# Designing a minibinder against ribosomal protein uS5

An arginine stands on a β-strand of the target, offering a charged tip and a long aliphatic stem beside a phenylalanine and a leucine. The target is small ribosomal subunit protein uS5 from Candidatus Berkelbacteria, and its partner here is a helical minibinder of 65 residues.

Target sequence: MARDLHERVESEWEERLVELDRVSRTVKGGKRMRFRALVVVGNRKGKVGMGIGKASDVQTAIKKGATQARKHLIEVLIEGGTIPHEITVKYGSAVVFLKPATPGTSIIAGGPVRAVIELAGIENILSKVIGSSNKINNVQATLTALERLQQRPAKAQS

Starting binder: DEEEEKKDEKEYKKHLEEMKKEYKKNKASLEDLLEIALKNLSHLSIKTLLKFADEFKKEMKEFMQ

Modelled complex:
Amino acid sequence: MARDLHERVESEWEERLVELDRVSRTVKGGKRMRFRALVVVGNRKGKVGMGIGKASDVQTAIKKGATQARKHLIEVLIEGGTIPHEITVKYGSAVVFLKPATPGTSIIAGGPVRAVIELAGIENILSKVIGSSNKINNVQATLTALERLQQRPAKAQS
Amino acid sequence: DEEEEKKDEKEYKKHLEEMKKEYKKNKASLEDLLEIALKNLSHLSIKTLLKFADEFKKEMKEFMQ
């Protein structure tokens, strides 16, 4: 049962380039330019990850980022198209707050955070970036928050 | 779908022509021009971006000789 679902989902992966930057590298002949690509990958069915690729050419940096993202997927608890509870996570100076939302709210998120939420398959959520606007740190904070989500315990059952 | 693909191709062609002009102006490297073009197209899927990157390199190499 679970094995069949896993095999069916693999063919529907999406990959999104969230950031493409230059980073300089000091070598004997002076400075050399390298590209850094931030990639988010997800199946819109509760699996999402990020990766960072660095290379001397753009296509290789993007491909490396995608490969790394596929190696580091998390599973996200999604209940009725939203998350089960609110959560705040710090990563570096980035602080990301996520809150459940009802159907019809849609995704209230800025670009980098939105990419993670969309590819995870969340339909309704509120989010706020409180600290740094650094895209890598905000994506990582969002992933950490989603990874830490827990099913809410039933008080009467425990 | 077919309408969205035509829109993507039209947007790509616009940026390709802009990069040809940039090359004529300052002789920027192929990778510099590709970076600028792909940053402007980053809202597209990576599959589409990599396809356009291959096409861009072919067309620009011919243009640059």

All structures and outcomes described here come from computation, and none from experiment.

The arginine is the target's Arg22. At the start it forms salt bridges with Asp32 and Glu35 on the binder's second helix, which also covers target Leu20, Phe35 and Val58. The binder's third helix spans a target strand bearing Glu15 to Leu17 and a target helix bearing Gln59, Ile62 and Lys63. Each round makes one or two replacements in the baseline, the best design so far, and is judged against it.

## The loop before the second helix

Round 1 puts proline in place of the binder's Ser29, and this is predicted to improve binding. Neither residue makes a steady contact with the target, and binder Glu35 loses its salt bridge to target Arg22, so the contacts do not explain the gain. Proline restricts the backbone and may steady this loop. Pro29 enters the baseline.

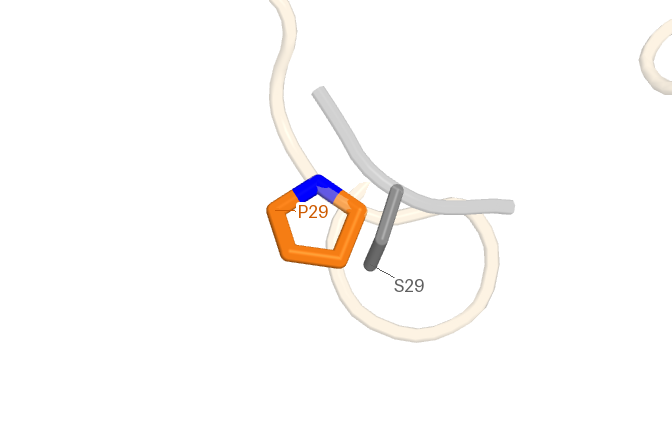
Proline in place of binder Ser29, with the old side chain gray and the new one orange; target residues, blue in other close-ups, are too distant to appear. These views use one predicted model apiece and draw its polar contacts as dashes; the text follows the consensus of the predictions, so the two can differ.

## Facing the target's helix

Round 2 tries serine in place of Leu50, on the binder's third helix, and comes out far behind in the prediction. Leucine lies against target Gln59, Ile62 and Lys63, whereas serine only grazes Gln59. Glutamine and lysine have nonpolar stems, which together with isoleucine make a good seat for leucine. A small polar side chain probably leaves that surface uncovered. Leu50 stays.

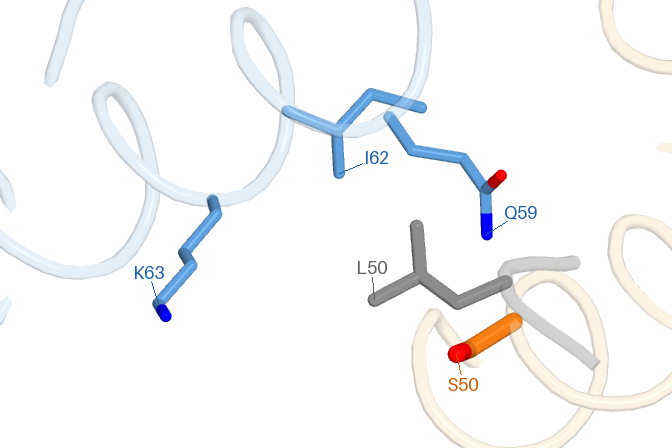
Serine in place of binder Leu50, beside target Gln59, Ile62 and Lys63.

Round 3 combines methionine in place of the binder's loop residue Ser42 with valine in place of Leu50. The pair is predicted to be strongly deleterious. Methionine extends a marginal contact with target Leu17 into packing along Leu17, Val18 and Glu19, but valine retains only target Gln59.

The second helix's contacts also shift: binder Glu35 and Leu38 gain packing, while Glu31 loses its hold on target Asp57 and Val58. Valine may be too short despite being hydrophobic, though the two effects cannot be separated. Neither replacement is kept.

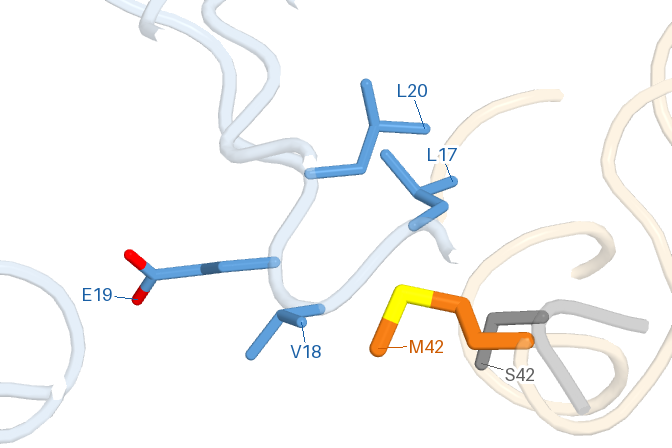
Methionine in place of binder Ser42, with target Leu17, Val18, Glu19 and Leu20.

## Around the target's Arg22

In round 4 the binder takes isoleucine in place of Asp32, on the second helix, and asparagine in place of Leu50. Together they are predicted to be about neutral. Isoleucine gives up the salt bridge to target Arg22 but rests against both Arg22 and Phe35, and binder Glu35 regains its own bridge to the arginine. Asparagine trades leucine's packing for a hydrogen bond to target Gln59. A gain at one position may offset a loss at the other. The baseline is unchanged.

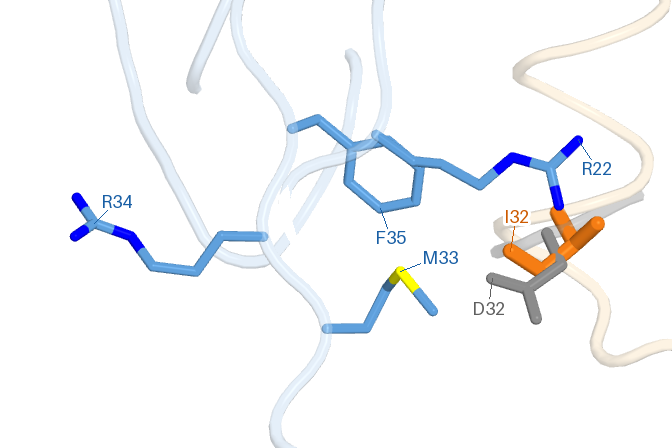
Isoleucine in place of binder Asp32, near target Arg22, Met33 and Phe35.

Round 5 again puts isoleucine in place of Asp32, now with methionine in place of Ile36 on the same binder helix, and comes out ahead in the prediction. Where aspartate met only target Arg22, isoleucine covers Arg22, Met33 and Phe35, and binder Glu35 again takes up the salt bridge. Position 36 goes from no steady contact to brushing the arginine. Ile32 therefore seems the likelier contributor, although it is never tested alone. Both replacements carry forward.

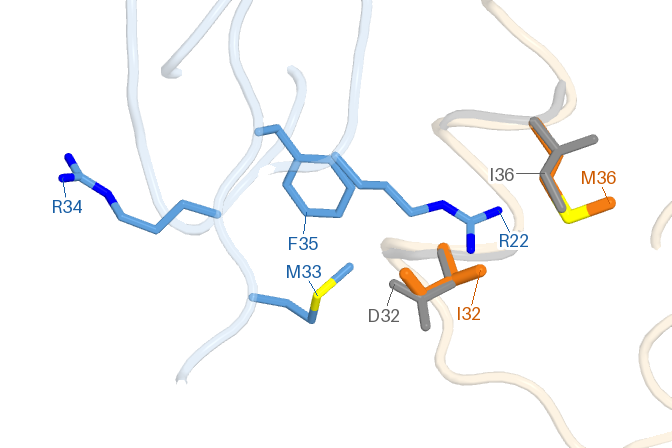
Isoleucine in place of binder Asp32 and methionine in place of Ile36, with target Arg22, Met33 and Phe35.

Round 6 gives the binder glutamine in place of Glu35 and threonine in place of Leu50, a combination predicted to impair binding severely. Glutamine keeps the packing against target Leu20 and Phe35 and adds a hydrogen bond to the Leu20 backbone, but it loses Arg22 altogether. Binder Lys39 also slips off Leu20. Threonine, like serine before it, hardly reaches target Gln59 and leaves Ile62 and Lys63 behind. That alone could account for the result, so little can be concluded about glutamine. Both are discarded.

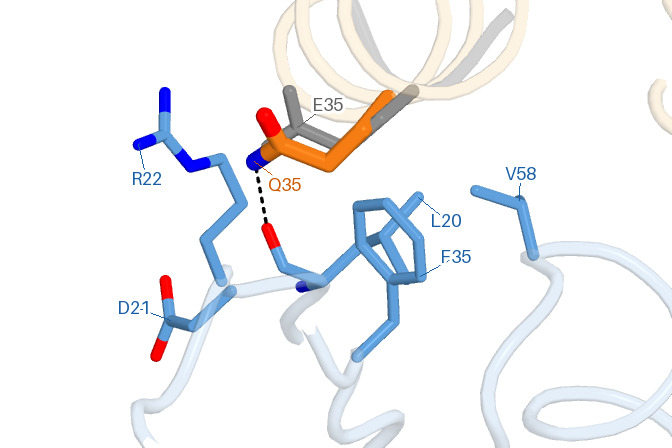
Glutamine in place of binder Glu35, among target Leu20, Asp21, Arg22, Phe35 and Val58.

Round 7 brings serine in place of the binder's Asp1 and methionine in place of Glu35, and is predicted to be beneficial. The terminal residue has no steady target contact in either form. Methionine forfeits the salt bridge but keeps the packing against target Leu20, Arg22 and Phe35 and extends it to Asp21. Binder Pro29 now meets target Met33, and binder Lys39 hydrogen-bonds to the backbone of target Leu20.

A flexible nonpolar chain plausibly suits this patch because it covers the surface without the cost of partly burying a charge. A contribution from Ser1 cannot be excluded, and both join the baseline.

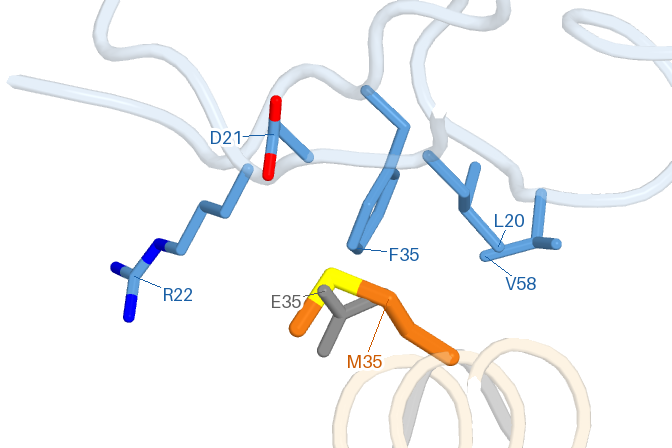
Methionine in place of binder Glu35, among target Leu20, Asp21, Arg22, Phe35 and Val58.

## The third helix and the loops

Round 8 tests phenylalanine in place of Leu49 on the binder's third helix. The prediction puts it far behind. Leucine touches target Leu17, and the ring reaches Val58 and Ile62 as well, yet binder Lys39 loses both its hydrogen bond and its packing with target Leu20. The extra bulk may disturb the seating of the neighbouring helix, so a local gain in contact can carry a cost elsewhere. Leu49 remains.

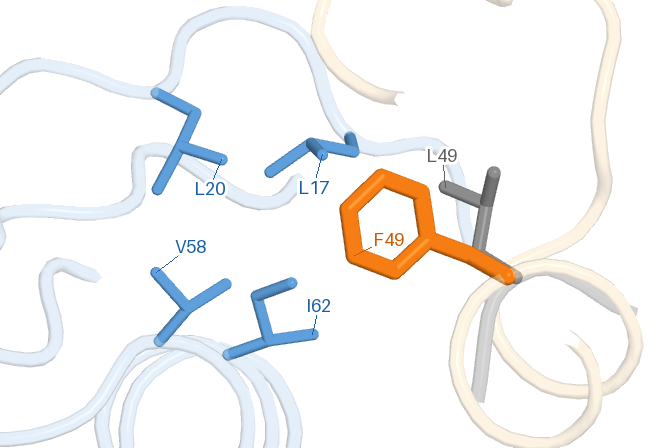
Phenylalanine in place of binder Leu49, with target Leu17, Leu20, Val58 and Ile62.

Round 9 puts glutamate in place of the binder's Ile32 and lysine in place of Ser42, leaving predicted binding about the same. Glutamate exchanges packing on target Arg22, Met33 and Phe35 for a salt bridge to Arg22. Where serine only skimmed target Arg16 and Leu17, lysine lies on Leu17, hydrogen-bonds to the Val18 backbone and pairs with Glu19, though it also approaches the like charge of target Lys135. Binder Lys57 gains a bridge to target Asp57. The new polar contacts, which compete with water, may only just repay the lost packing. The baseline stands.

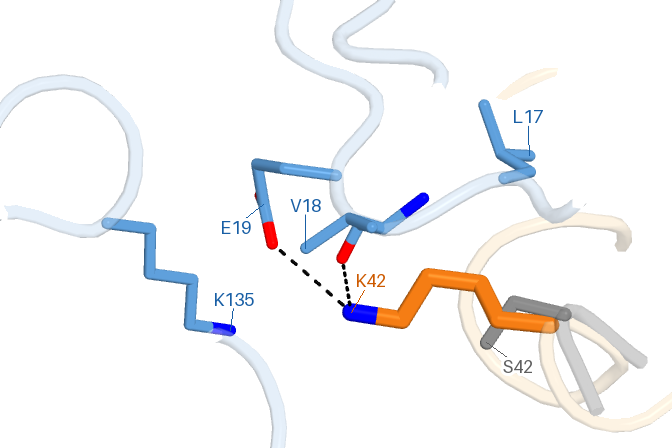
Lysine in place of binder Ser42, near target Leu17, Val18, Glu19 and Lys135.

Round 10 pairs valine in place of the binder's Pro29 with alanine in place of Asp54, on the third helix. This is predicted to impair binding greatly. Valine loses proline's contact with target Met33, and alanine cannot make aspartate's hydrogen bond to target Gln59. New contacts from binder Leu38 and Lys57 do not compensate. A looser loop, the missing hydrogen bond or both could be responsible, and neither replacement is retained.

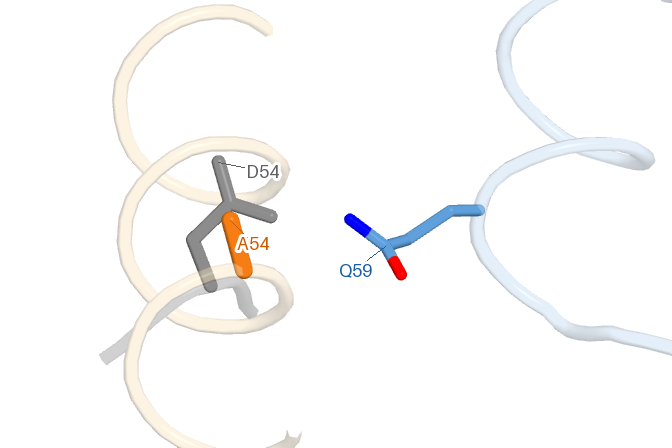
Alanine in place of binder Asp54, beside target Gln59.

In round 11, lysine in place of the binder's Ile46 is predicted to be highly deleterious. This third-helix isoleucine nestles among target Glu15, Arg16, Leu17, Val39 and Ile62, and shares a backbone-to-backbone hydrogen bond with Glu15. The lysine variant cannot be placed reliably on the target, so its contacts are unknown. Most likely a charge is poorly tolerated in this largely nonpolar recess. Ile46 is kept.

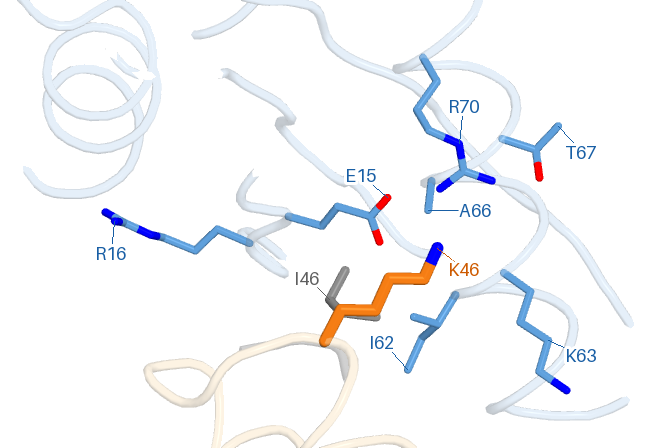
Lysine in place of binder Ile46, overlaid on the baseline's pose, with target residues including Glu15, Arg16, Ile62 and Lys63.

Round 12 sets lysine in place of the binder's Leu50 and falls far behind in the prediction. Packing against target Gln59, Ile62 and Lys63 dwindles to a glancing contact with Gln59, and binder Lys39 loses its hydrogen bond to target Leu20. Length alone apparently cannot substitute for leucine's branched, nonpolar end, and a positive charge may be unwelcome near target Lys63. The baseline keeps leucine.

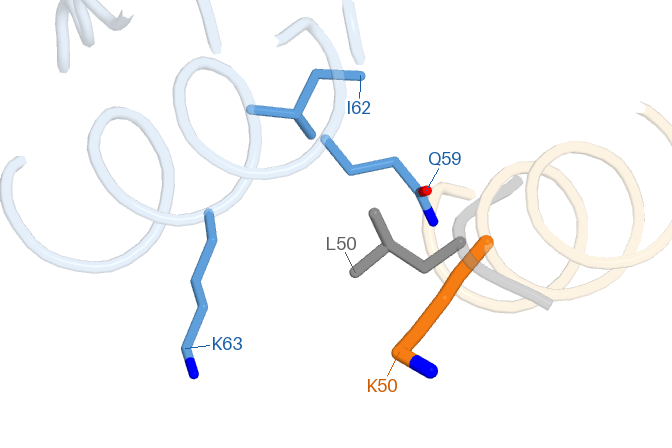
Lysine in place of binder Leu50, beside target Gln59, Ile62 and Lys63.

## Beside the target's Phe35

Round 13 introduces tyrosine in place of Glu31 on the binder's second helix, which is predicted to impair binding sharply. Glutamate lies against target Phe35 and Asp57 and, despite the neighbouring negative charge, hydrogen-bonds to the Val58 backbone. Tyrosine instead hydrogen-bonds to target Arg22 and covers Arg22, Met33 and Phe35. Binder Ile32 loses Arg22 and Met33, and Pro29 loses Met33 too. The ring seems to abandon a useful backbone bond to compete for surface already covered. Glu31 stays.

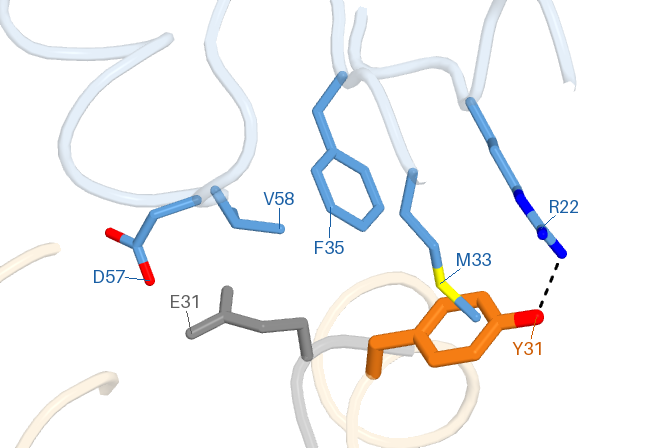
Tyrosine in place of binder Glu31, with target Arg22, Met33, Phe35, Asp57 and Val58.

Round 14 uses glutamate in place of the binder's Ile32 and isoleucine in place of Met35, and comes out behind in the prediction. Glutamate bridges to target Arg22 but leaves Met33 and Phe35, while isoleucine exchanges target Asp21 for Val58. Elsewhere in the binder, Leu38 and Lys57 gain packing, Pro29 and Lys39 lose it, and Ile46 loses its backbone bond to target Glu15. Reduced nonpolar cover at position 32 may again be a cost, this time without Lys42 to offset it, but Ile35 could also contribute. Neither is adopted.

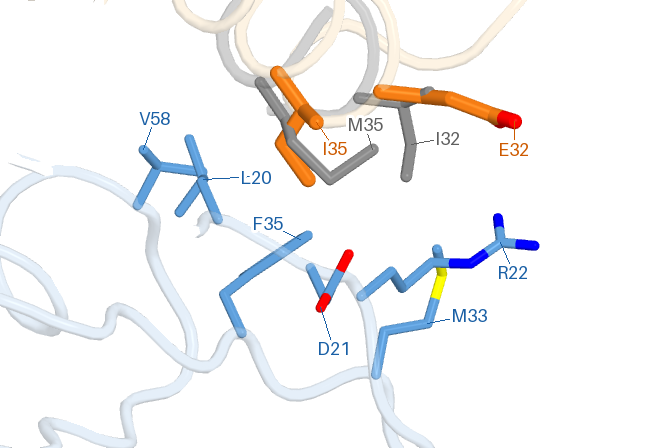
Isoleucine in place of binder Met35 and glutamate in place of Ile32, with target Leu20, Asp21, Arg22, Met33, Phe35 and Val58.

## Around the target's Gln59

In round 15, glutamine in place of the binder's Asp54 is predicted to be roughly neutral. The hydrogen bond to target Gln59 gives way to a faint contact, so this bond appears dispensable. That shifts suspicion in round 10 toward the loss of Pro29, although alanine and glutamine need not behave alike. Asp54 remains in the baseline.

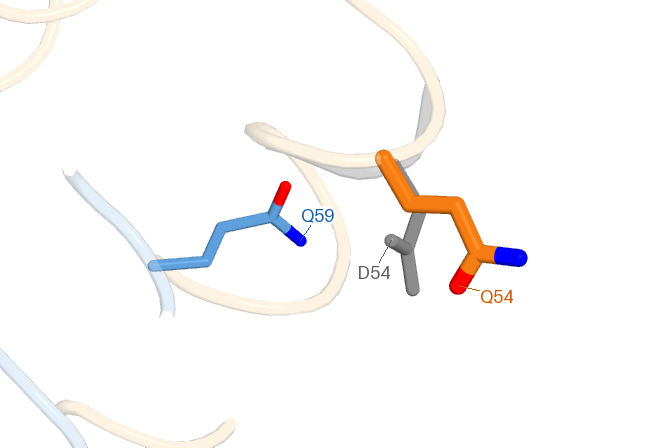
Glutamine in place of binder Asp54, beside target Gln59.

Round 16 puts aspartate in place of the binder's Leu50 and asparagine in place of Ala53, one helical turn along. The predicted effect is strongly deleterious. Asparagine rests on target Gln59 as alanine did, but aspartate scarcely meets Gln59, loses Ile62 and forms no salt bridge with Lys63. Binder Lys39 also loses its hydrogen bond to target Leu20. The missing leucine packing is the likeliest cause, and both replacements are dropped.

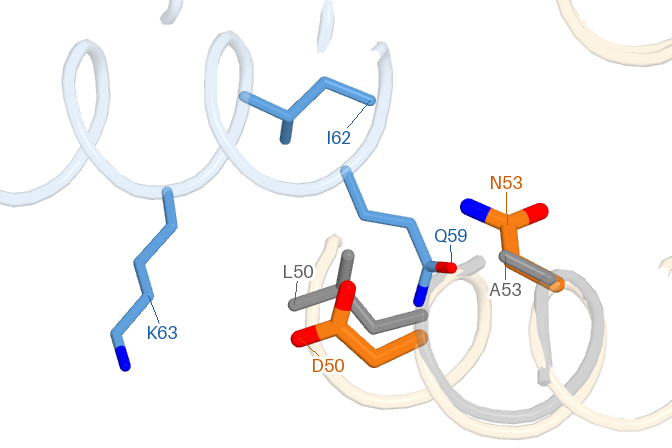
Aspartate in place of binder Leu50 and asparagine in place of Ala53, with target Gln59, Ile62 and Lys63.

## The interface as a whole

The best design overall is the baseline set in round 7, carrying Ser1, Pro29, Ile32, Met35 and Met36. It comes out far ahead of the starting binder in the prediction, and its interface is modelled with confidence.

Final binder: SEEEEKKDEKEYKKHLEEMKKEYKKNKAPLEILLMMALKNLSHLSIKTLLKFADEFKKEMKEFMQ

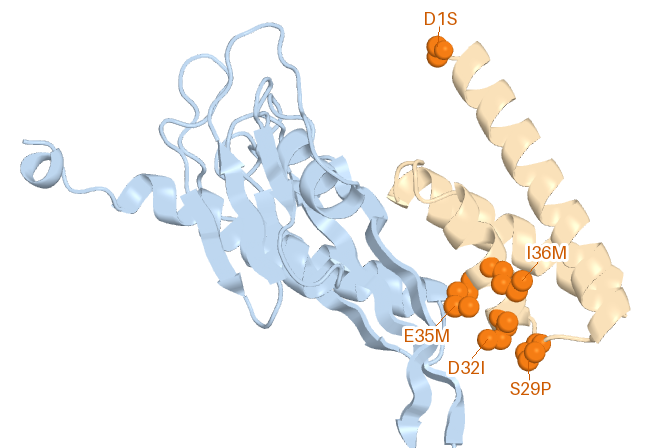
The final complex, with the target pale blue, the binder pale orange and the side chains that differ from the start as orange spheres.

The predictions favor nonpolar cover around the target's Arg22, Leu20, Met33 and Phe35, supplied by isoleucine at binder position 32 and methionine at 35, though each arrives with a companion replacement. A salt bridge to the arginine appears optional. They also favor proline at binder position 29, and designs in which binder Glu31 and Lys39 hydrogen-bond to the target backbone at Val58 and Leu20, respectively.

On the binder's third helix, the preference is for branched aliphatic side chains: Ile46 in the recess by target Leu17, Val39 and Ile62, Leu49 on target Leu17, and Leu50 against the target's helix. Binder position 54 tolerates glutamine. The replacements to avoid are lysine at 46, phenylalanine at 49, tyrosine at 31, and smaller or charged residues at 50, where only asparagine, accompanied by Ile32, holds level in the prediction.